The starting design is an antibody Fv bound, in a model, to a CENP-V/GFA domain-containing protein from Pseudomonadota. All structures and binding effects described here come from computation, and none has been measured.

Target: MLPLPLFGGCACGAVRYRVDAEPEETGYCHCRICQKSNAAPAVPWAVIPLTGFAYVAGELGLWRSSEDGERRFCVKCGTPMEFRVRDGETVGLNIVTLDQPELIEPQCHVWCSAQLAWFDTADDLPRRAEG

Starting design: VH: DVQLQESGPSLVKPSQTLSLTCSVTGDSITSFGWSWIRKFPGNRLEYMGFVYSSGRTYYNPSLKSRISITRDTSKNQYYLDLNSVTTEDTATYYCANDLGDYWGQGTLVTVSA VL: DIVLTQSPATLSVTPGNSVSLSCRASQSVYLNLHWYQQKSHESPRLLIKYAQHRGSGIPSRFSGSGSGTDFTLSINSVETEDFGMYFCQQLQGQPFTFGGGTKLEIK

Structure prediction before any mutation:
């Protein structure tokens, strides 16, 4: 059981959020747009119901990264915060933006078809070629 | 604007149950979580408990089985019941939202024989 | 419980001067720290949320700083309306405890 609520935010402190619900799913995303938008080989994410997620301080930038996809980031420091499908009921929260990122561990890998050959993790988690 | 107002008795006898109502106007009580906080003589504030927007509750362990927080979404009200009160429960009681930006005016409750 | 220790207990200041109030936590609360002002016979008023963000309608002479265990509320050029009690509250761990308060009074 997670010690809800959990808090997090961007690197500079300008954006803050609160999580009031357990993640529905957690994992690593290896897709190219996650790699580029986060400047990282993979992104650890947690799917949170929007009824249990709220920004509580700061201004978010919005990038429509695909026809249905939206990505929010801190306008001051650029920290990528989350991905969501427009009109969806969940948010894919970047786990490492939590104040205590150790409390939520990724449980799978998705979009492994785009995984960089020089990057791997030491786990036996389930892997999917696509989402 | 969201406004909160506490109501209930100002005097309660020891061993009785203290029952307070927080009436909320200007938004639905399902839009926020809601707290009860009390201030003792001597300016000490104590966080009593909370009801999440989902309806789930949290109670301060210091109050344990004595406290109950409930809500009635049709009346846009939430409630505090504090059982088995003693003179040490004399305080000003506040309702507030979870973000801390809306507070009621406070109601003084004296516990006395 | 996370204990918040506020210092000083009382601070006397001449209007126009600047002051800083301290709140120290017994363990890290990251940025999850609020500051409130409470004047006599009034409800608490949120001044600073999440360590550094002014609440709605709060004058710019109020500012907050710090993270982890050490937090500061600064009031630049204190005005007569600023006298009263100041409390910090942590939101990191339930119960969401308050500090003991600092009384700001006229010198």

Numbering runs sequentially along each chain. Binder residues carry the prefix VH or VL, and unprefixed residues belong to the target.

VL makes most of the initial contacts. In CDR-L1, VL Y30 rests against target loop residues D99 and Q100, VL L31 lies on R16, and VL N32 touches F7 while hydrogen bonding to R16 and D99. In CDR-L2, VL Y50 covers strand residues F7, R16 and V56, while VL Q52 and VL H53 bond to the loop backbone around G13. Framework residue VL K49 bonds to the backbone of V56, and CDR-L3 reaches P5, F7 and Q100. On the other chain, VH Y52 in CDR-H2 hydrogen bonds to the L4 backbone, and VH D98 in CDR-H3 forms a salt bridge with R18.

Each step is built on the working design, the best so far, and compared with it.

## Step 1: VL 30 and 50

VL Y30I/Y50W ranks far lower. The variant has no reliable pose, so its new contacts are unknown. Isoleucine removes the flat ring lying against D99 and Q100, and tryptophan may be too large for the spot over F7, R16 and V56. Both tyrosines stay.

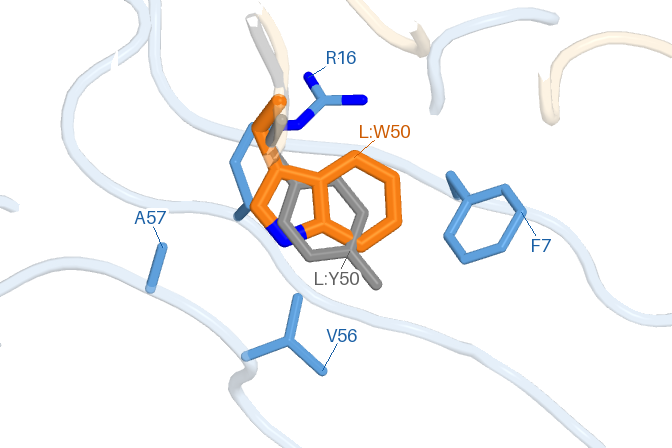
VL Y50W is shown with F7, R16, V56 and A57, with the old side chain gray, the new one orange and target residues blue. The close-ups each come from a single predicted structure, whose polar contacts are dashed; the discussion ignores those that don't recur across predictions.

## Step 2: VL 30 and 92

With VL Y30H/Q92K, predicted affinity is much lower, and the model cannot place the antibody with confidence. Histidine offers D99 and Q100 a smaller, more polar ring, while lysine replaces the neutral amide that bonded to Q100. Either could be responsible, and neither is kept.

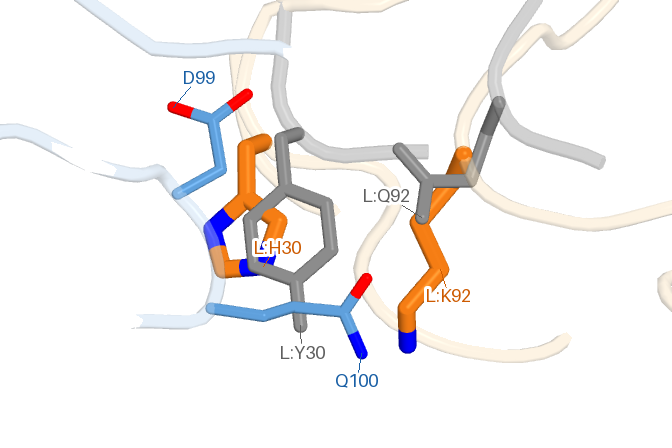
VL Y30H/Q92K is shown beside target D99 and Q100.

## Step 3: VH 99 and VL 92

VH L99E with VL Q92T ranks higher. The CDR-H3 leucine only grazed R18 and V56, whereas glutamate forms a salt bridge with R18, alongside VH D98. VL T92 gives up the hydrogen bond to Q100 and scarcely reaches it. The new charge pair is the likelier source of the gain, although the replacements are not tested separately. Both enter the working design.

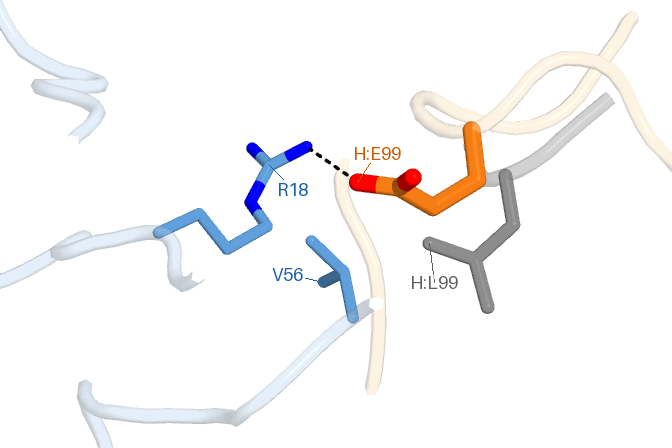
VH L99E is shown with target R18 and V56.

## Step 4: VH 52 and 98, VL 30 and 92

Combining VH Y52Q/D98Y with VL Y30L/T92L gives much lower predicted affinity. No dependable pose emerges. The set removes an acid paired with R18, the ring on L4 and P5, and the ring on D99 and Q100, while VL T92 had little contact to lose. The cost cannot be assigned to one change, and all are dropped.

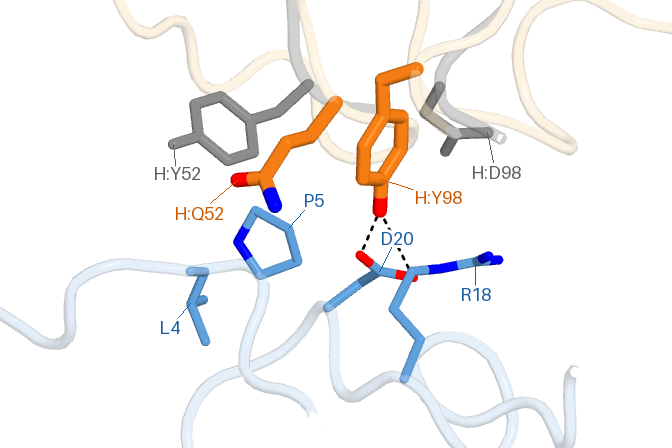
VH D98Y/Y52Q is shown among target L4, P5, R18 and D20.

## Step 5: VL 30 and 31

The VL Y30F/L31F variant ranks lower. VL F30 lies against D99 and Q100 just as tyrosine did. VL F31 keeps the contact with R16 and extends to C12 and G13. The contacts do not explain the decline, though the bulkier ring at VL 31 may fit awkwardly against the loop. The working design is unchanged.

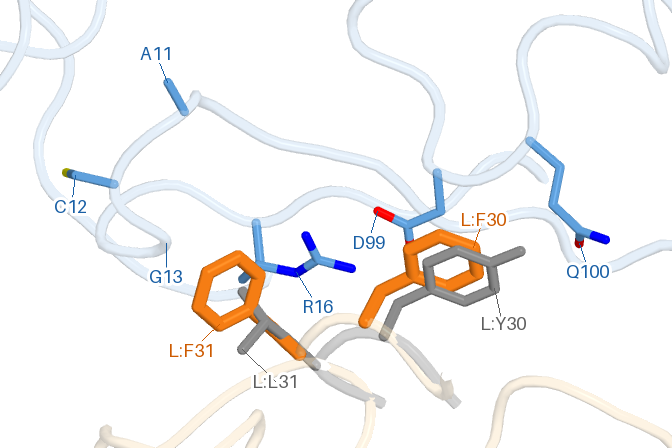
VL L31F/Y30F is shown with target C12, G13, R16, D99 and Q100.

## Step 6: VH 52 and 98

Predicted affinity is higher with VH Y52M/D98E. Methionine loses the backbone hydrogen bond and the P5 contact but nestles against L4 and D20. VH E98 preserves the salt bridge to R18 and, like aspartate, sits near the similarly charged D20.

Neighbors in CDR-H2 also gain contacts: VH F50 meets P5, and VH R56 lies against L4 and bonds to the L2 backbone. The benefit may therefore come from the whole loop settling onto the target's N-terminal segment. Both replacements are carried forward.

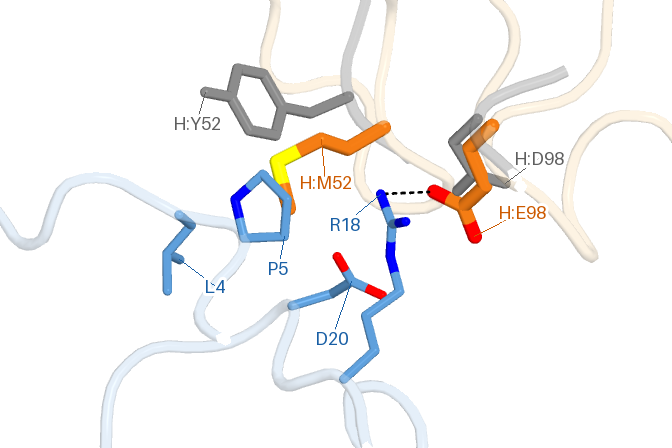
VH Y52M/D98E is shown with target L4, P5, R18 and D20.

## Step 7: VL 49 and 50

VL K49E/Y50G ranks far below the working design, and its placement is uncertain. Glutamate cannot donate the side-chain hydrogen bond that lysine offered the V56 backbone. Glycine strips away the ring covering F7, R16 and V56, probably leaving a gap. The pair is discarded.

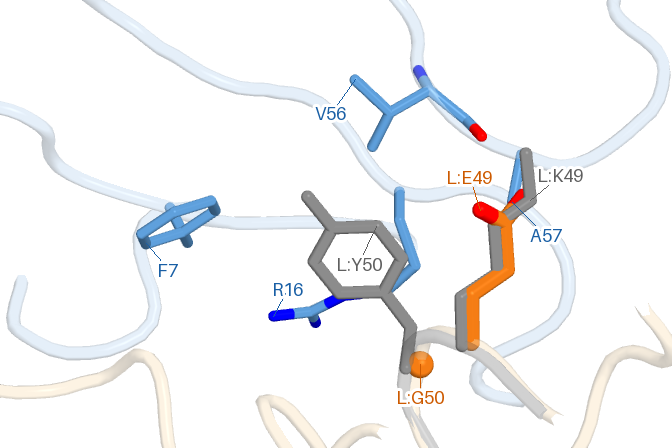
VL Y50G/K49E, laid onto the earlier design's pose, is shown with target F7, R16, V56 and A57.

## Step 8: VH 52 and 98

For VH M52D/E98T, predicted affinity is far lower. Neither new residue holds a stable contact with the target. Threonine cannot form a salt bridge with R18, and aspartate brings negative charge to a position that touched L4 and the acidic D20, where repulsion is plausible. The working design's VH R56 salt bridge to E22 and VH E99 contact with V56 also disappear. Neither replacement is retained.

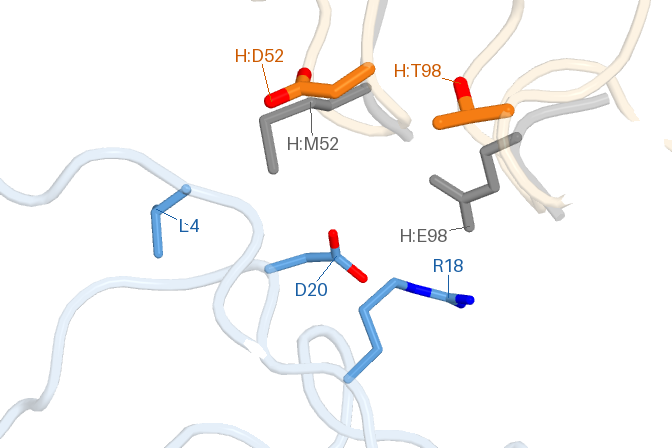
VH E98T/M52D is shown near target L4, R18 and D20.

## Step 9: VH 52, 98 and 99, VL 54

VH M52D/E98T/E99D with VL R54L also ranks far lower, this time without a trustworthy pose. It repeats the previous pair and shortens the remaining acid facing R18, while VL R54 had no lasting target contact. The additions do not rescue that pair and cannot be judged individually. The working design stands.

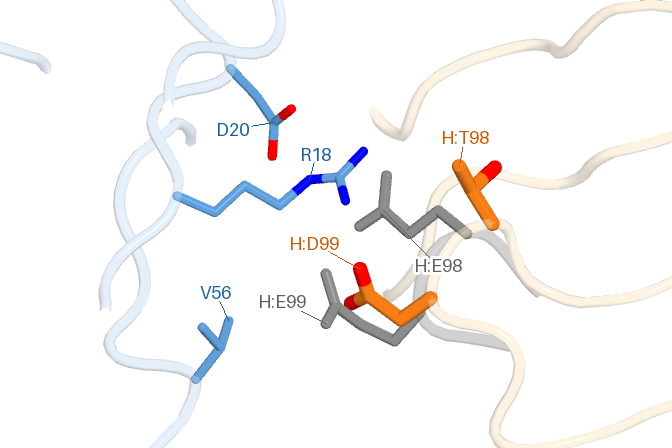
VH E99D/E98T, laid onto the earlier design's pose, is shown with target R18, D20 and V56.

## Step 10: VH 56 and VL 30

Pairing VH R56W with VL Y30R leaves predicted affinity much lower. The binding mode is unresolved. VH R56 touched M1 and L4, bonded to the L2 backbone and paired with E22, and tryptophan cannot supply that charge. Arginine at VL 30 might seem a match for D99, but it sacrifices the aromatic face. Both are set aside.

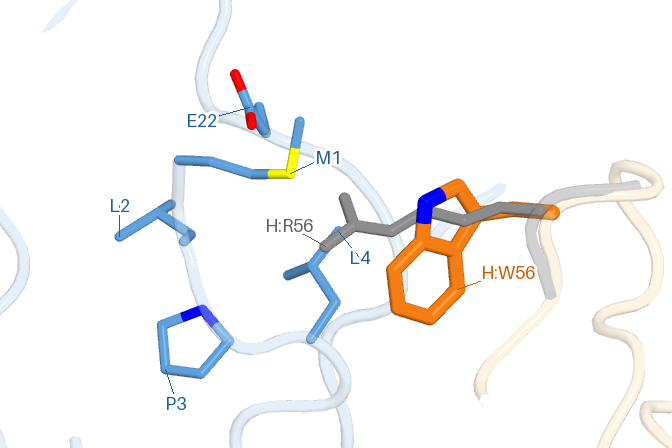
VH R56W is shown with target M1, L2, P3, L4 and E22.

## Step 11: VH 98 and VL 32

The design carrying VH E98R and VL N32L ranks far lower and yields no credible pose. Arginine could complement D20, but it also puts a positive charge where an acid paired with R18. Leucine cannot reproduce the hydrogen bonds from VL N32 to R16 and D99. Neither goes forward.

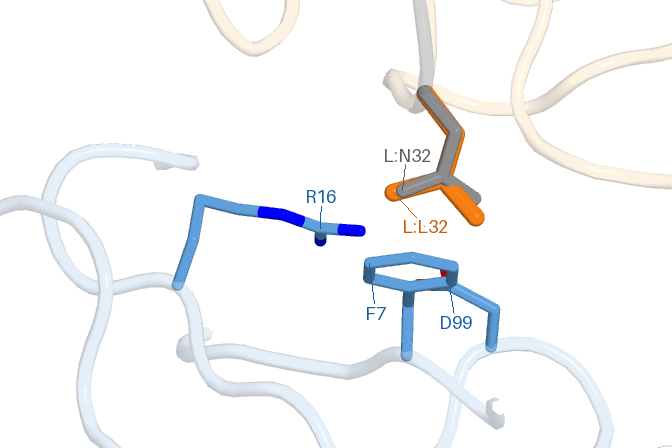
VL N32L, laid onto the earlier design's pose, is shown with target F7, R16 and D99.

## Step 12: VH 52 and 98, VL 30 and 53

VH M52N/E98D together with VL Y30F/H53F ranks higher. VH N52 trades methionine's packing for a hydrogen bond to the D20 backbone, using a neutral amide that avoids adding charge there. VH D98 keeps the R18 salt bridge, and VL F30 keeps the contacts with D99 and Q100. VL F53 loses histidine's bonds to the G13 and A14 backbone but still rests on A14 and A57, whose small nonpolar side chains suit a phenyl ring.

No single replacement can claim the gain, and all join the working design. The presence of VL F30 here hints that VL L31F was the liability in step 5.

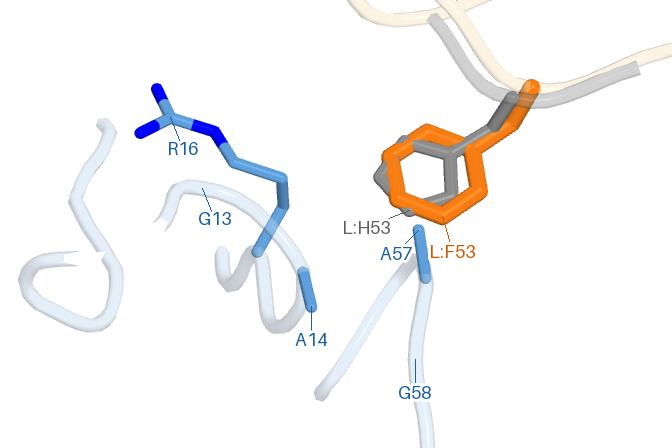
VL H53F is shown with target G13, A14, R16, A57 and G58.

## Step 13: VH 50 and 52

Predicted affinity is much lower for VH F50Y/N52Y. VH Y50 hydrogen bonds to R18 in place of the P5 contact. VH Y52 returns to L4 and its backbone, giving up the bond to D20, and VH R56 loses its packing against L4. The tyrosines may disturb how CDR-H2 seats, although these exchanges do not clearly account for so large a drop. The pair is not adopted.

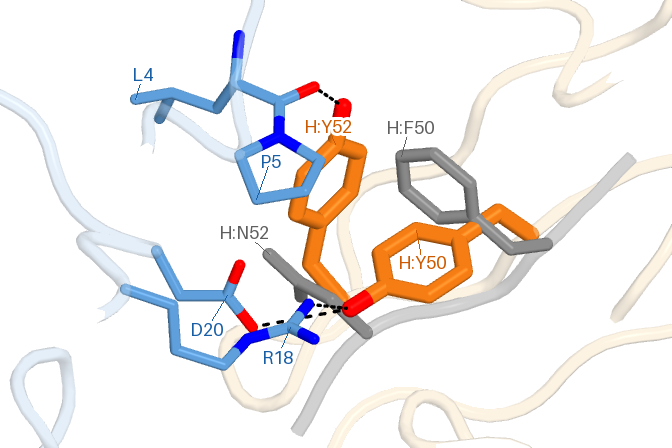
VH N52Y/F50Y is shown with target L4, P5, R18 and D20.

## Step 14: VH 98, VL 31, 32 and 96

VH D98E with VL L31G/N32Y/F96L ranks far lower, with no pose firm enough to interpret. Glutamate at VH 98 was accommodated earlier, so suspicion falls on VL. Glycine removes the side chain touching G13 and R16, tyrosine puts a large ring in place of the amide linking R16 and D99, and leucine replaces the ring on P5. None is kept.

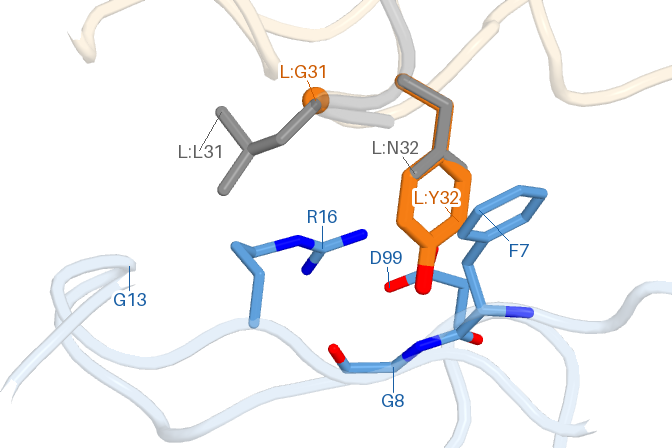
VL N32Y/L31G, laid onto the earlier design's pose, is shown with target F7, G13, R16 and D99.

## The resulting design

The design from step 12 is the best overall. It ranks far higher than the start and has a confidently modelled interface. Its net replacements are VH Y52N/L99E and VL Y30F/H53F/Q92T.

Final design: VH: DVQLQESGPSLVKPSQTLSLTCSVTGDSITSFGWSWIRKFPGNRLEYMGFVNSSGRTYYNPSLKSRISITRDTSKNQYYLDLNSVTTEDTATYYCANDEGDYWGQGTLVTVSA VL: DIVLTQSPATLSVTPGNSVSLSCRASQSVFLNLHWYQQKSHESPRLLIKYAQFRGSGIPSRFSGSGSGTDFTLSINSVETEDFGMYFCQQLTGQPFTFGGGTKLEIK

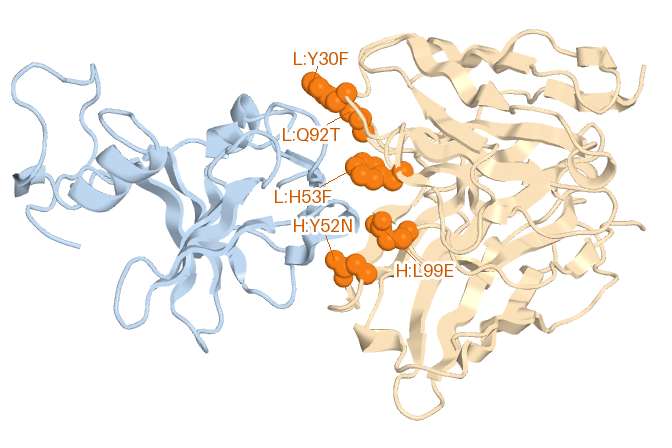
The whole final complex is shown with the target pale blue, the binder pale orange and side chains that differ from the start as orange spheres.

## What this target wants

Because replacements were always made in groups, preferences at individual positions are inferences. Around R18, the predictions favor aspartate or glutamate at VH 98 and glutamate at VH 99. Along the N-terminal segment, they favor VH F50 and VL F96 on P5, with VL Q94 bonding to the L4 backbone and VH R56 reaching from M1, L2 and L4 to E22. VH 52, beside D20, accommodates neutral asparagine or methionine.

On the VL side, the predictions favor tyrosine or phenylalanine at VL 30 against D99 and Q100, VL Y50 and VL L91 on F7, and phenylalanine at VL 53 over A14 and A57. They also favor retaining leucine at VL 31 and the hydrogen-bonding side chains of VL N32, VL K49 and VL Q52. The side-chain bond from VL 92 to Q100 appears dispensable.

The predictions argue against removing the acid at VH 98, placing one at VH 52, pairing tyrosines at VH 50 and 52, or giving up the arginine at VH 56. They likewise disfavor variants that lose the six-membered ring at VL 30 or greatly change side-chain size at VL 31, 32 or 50.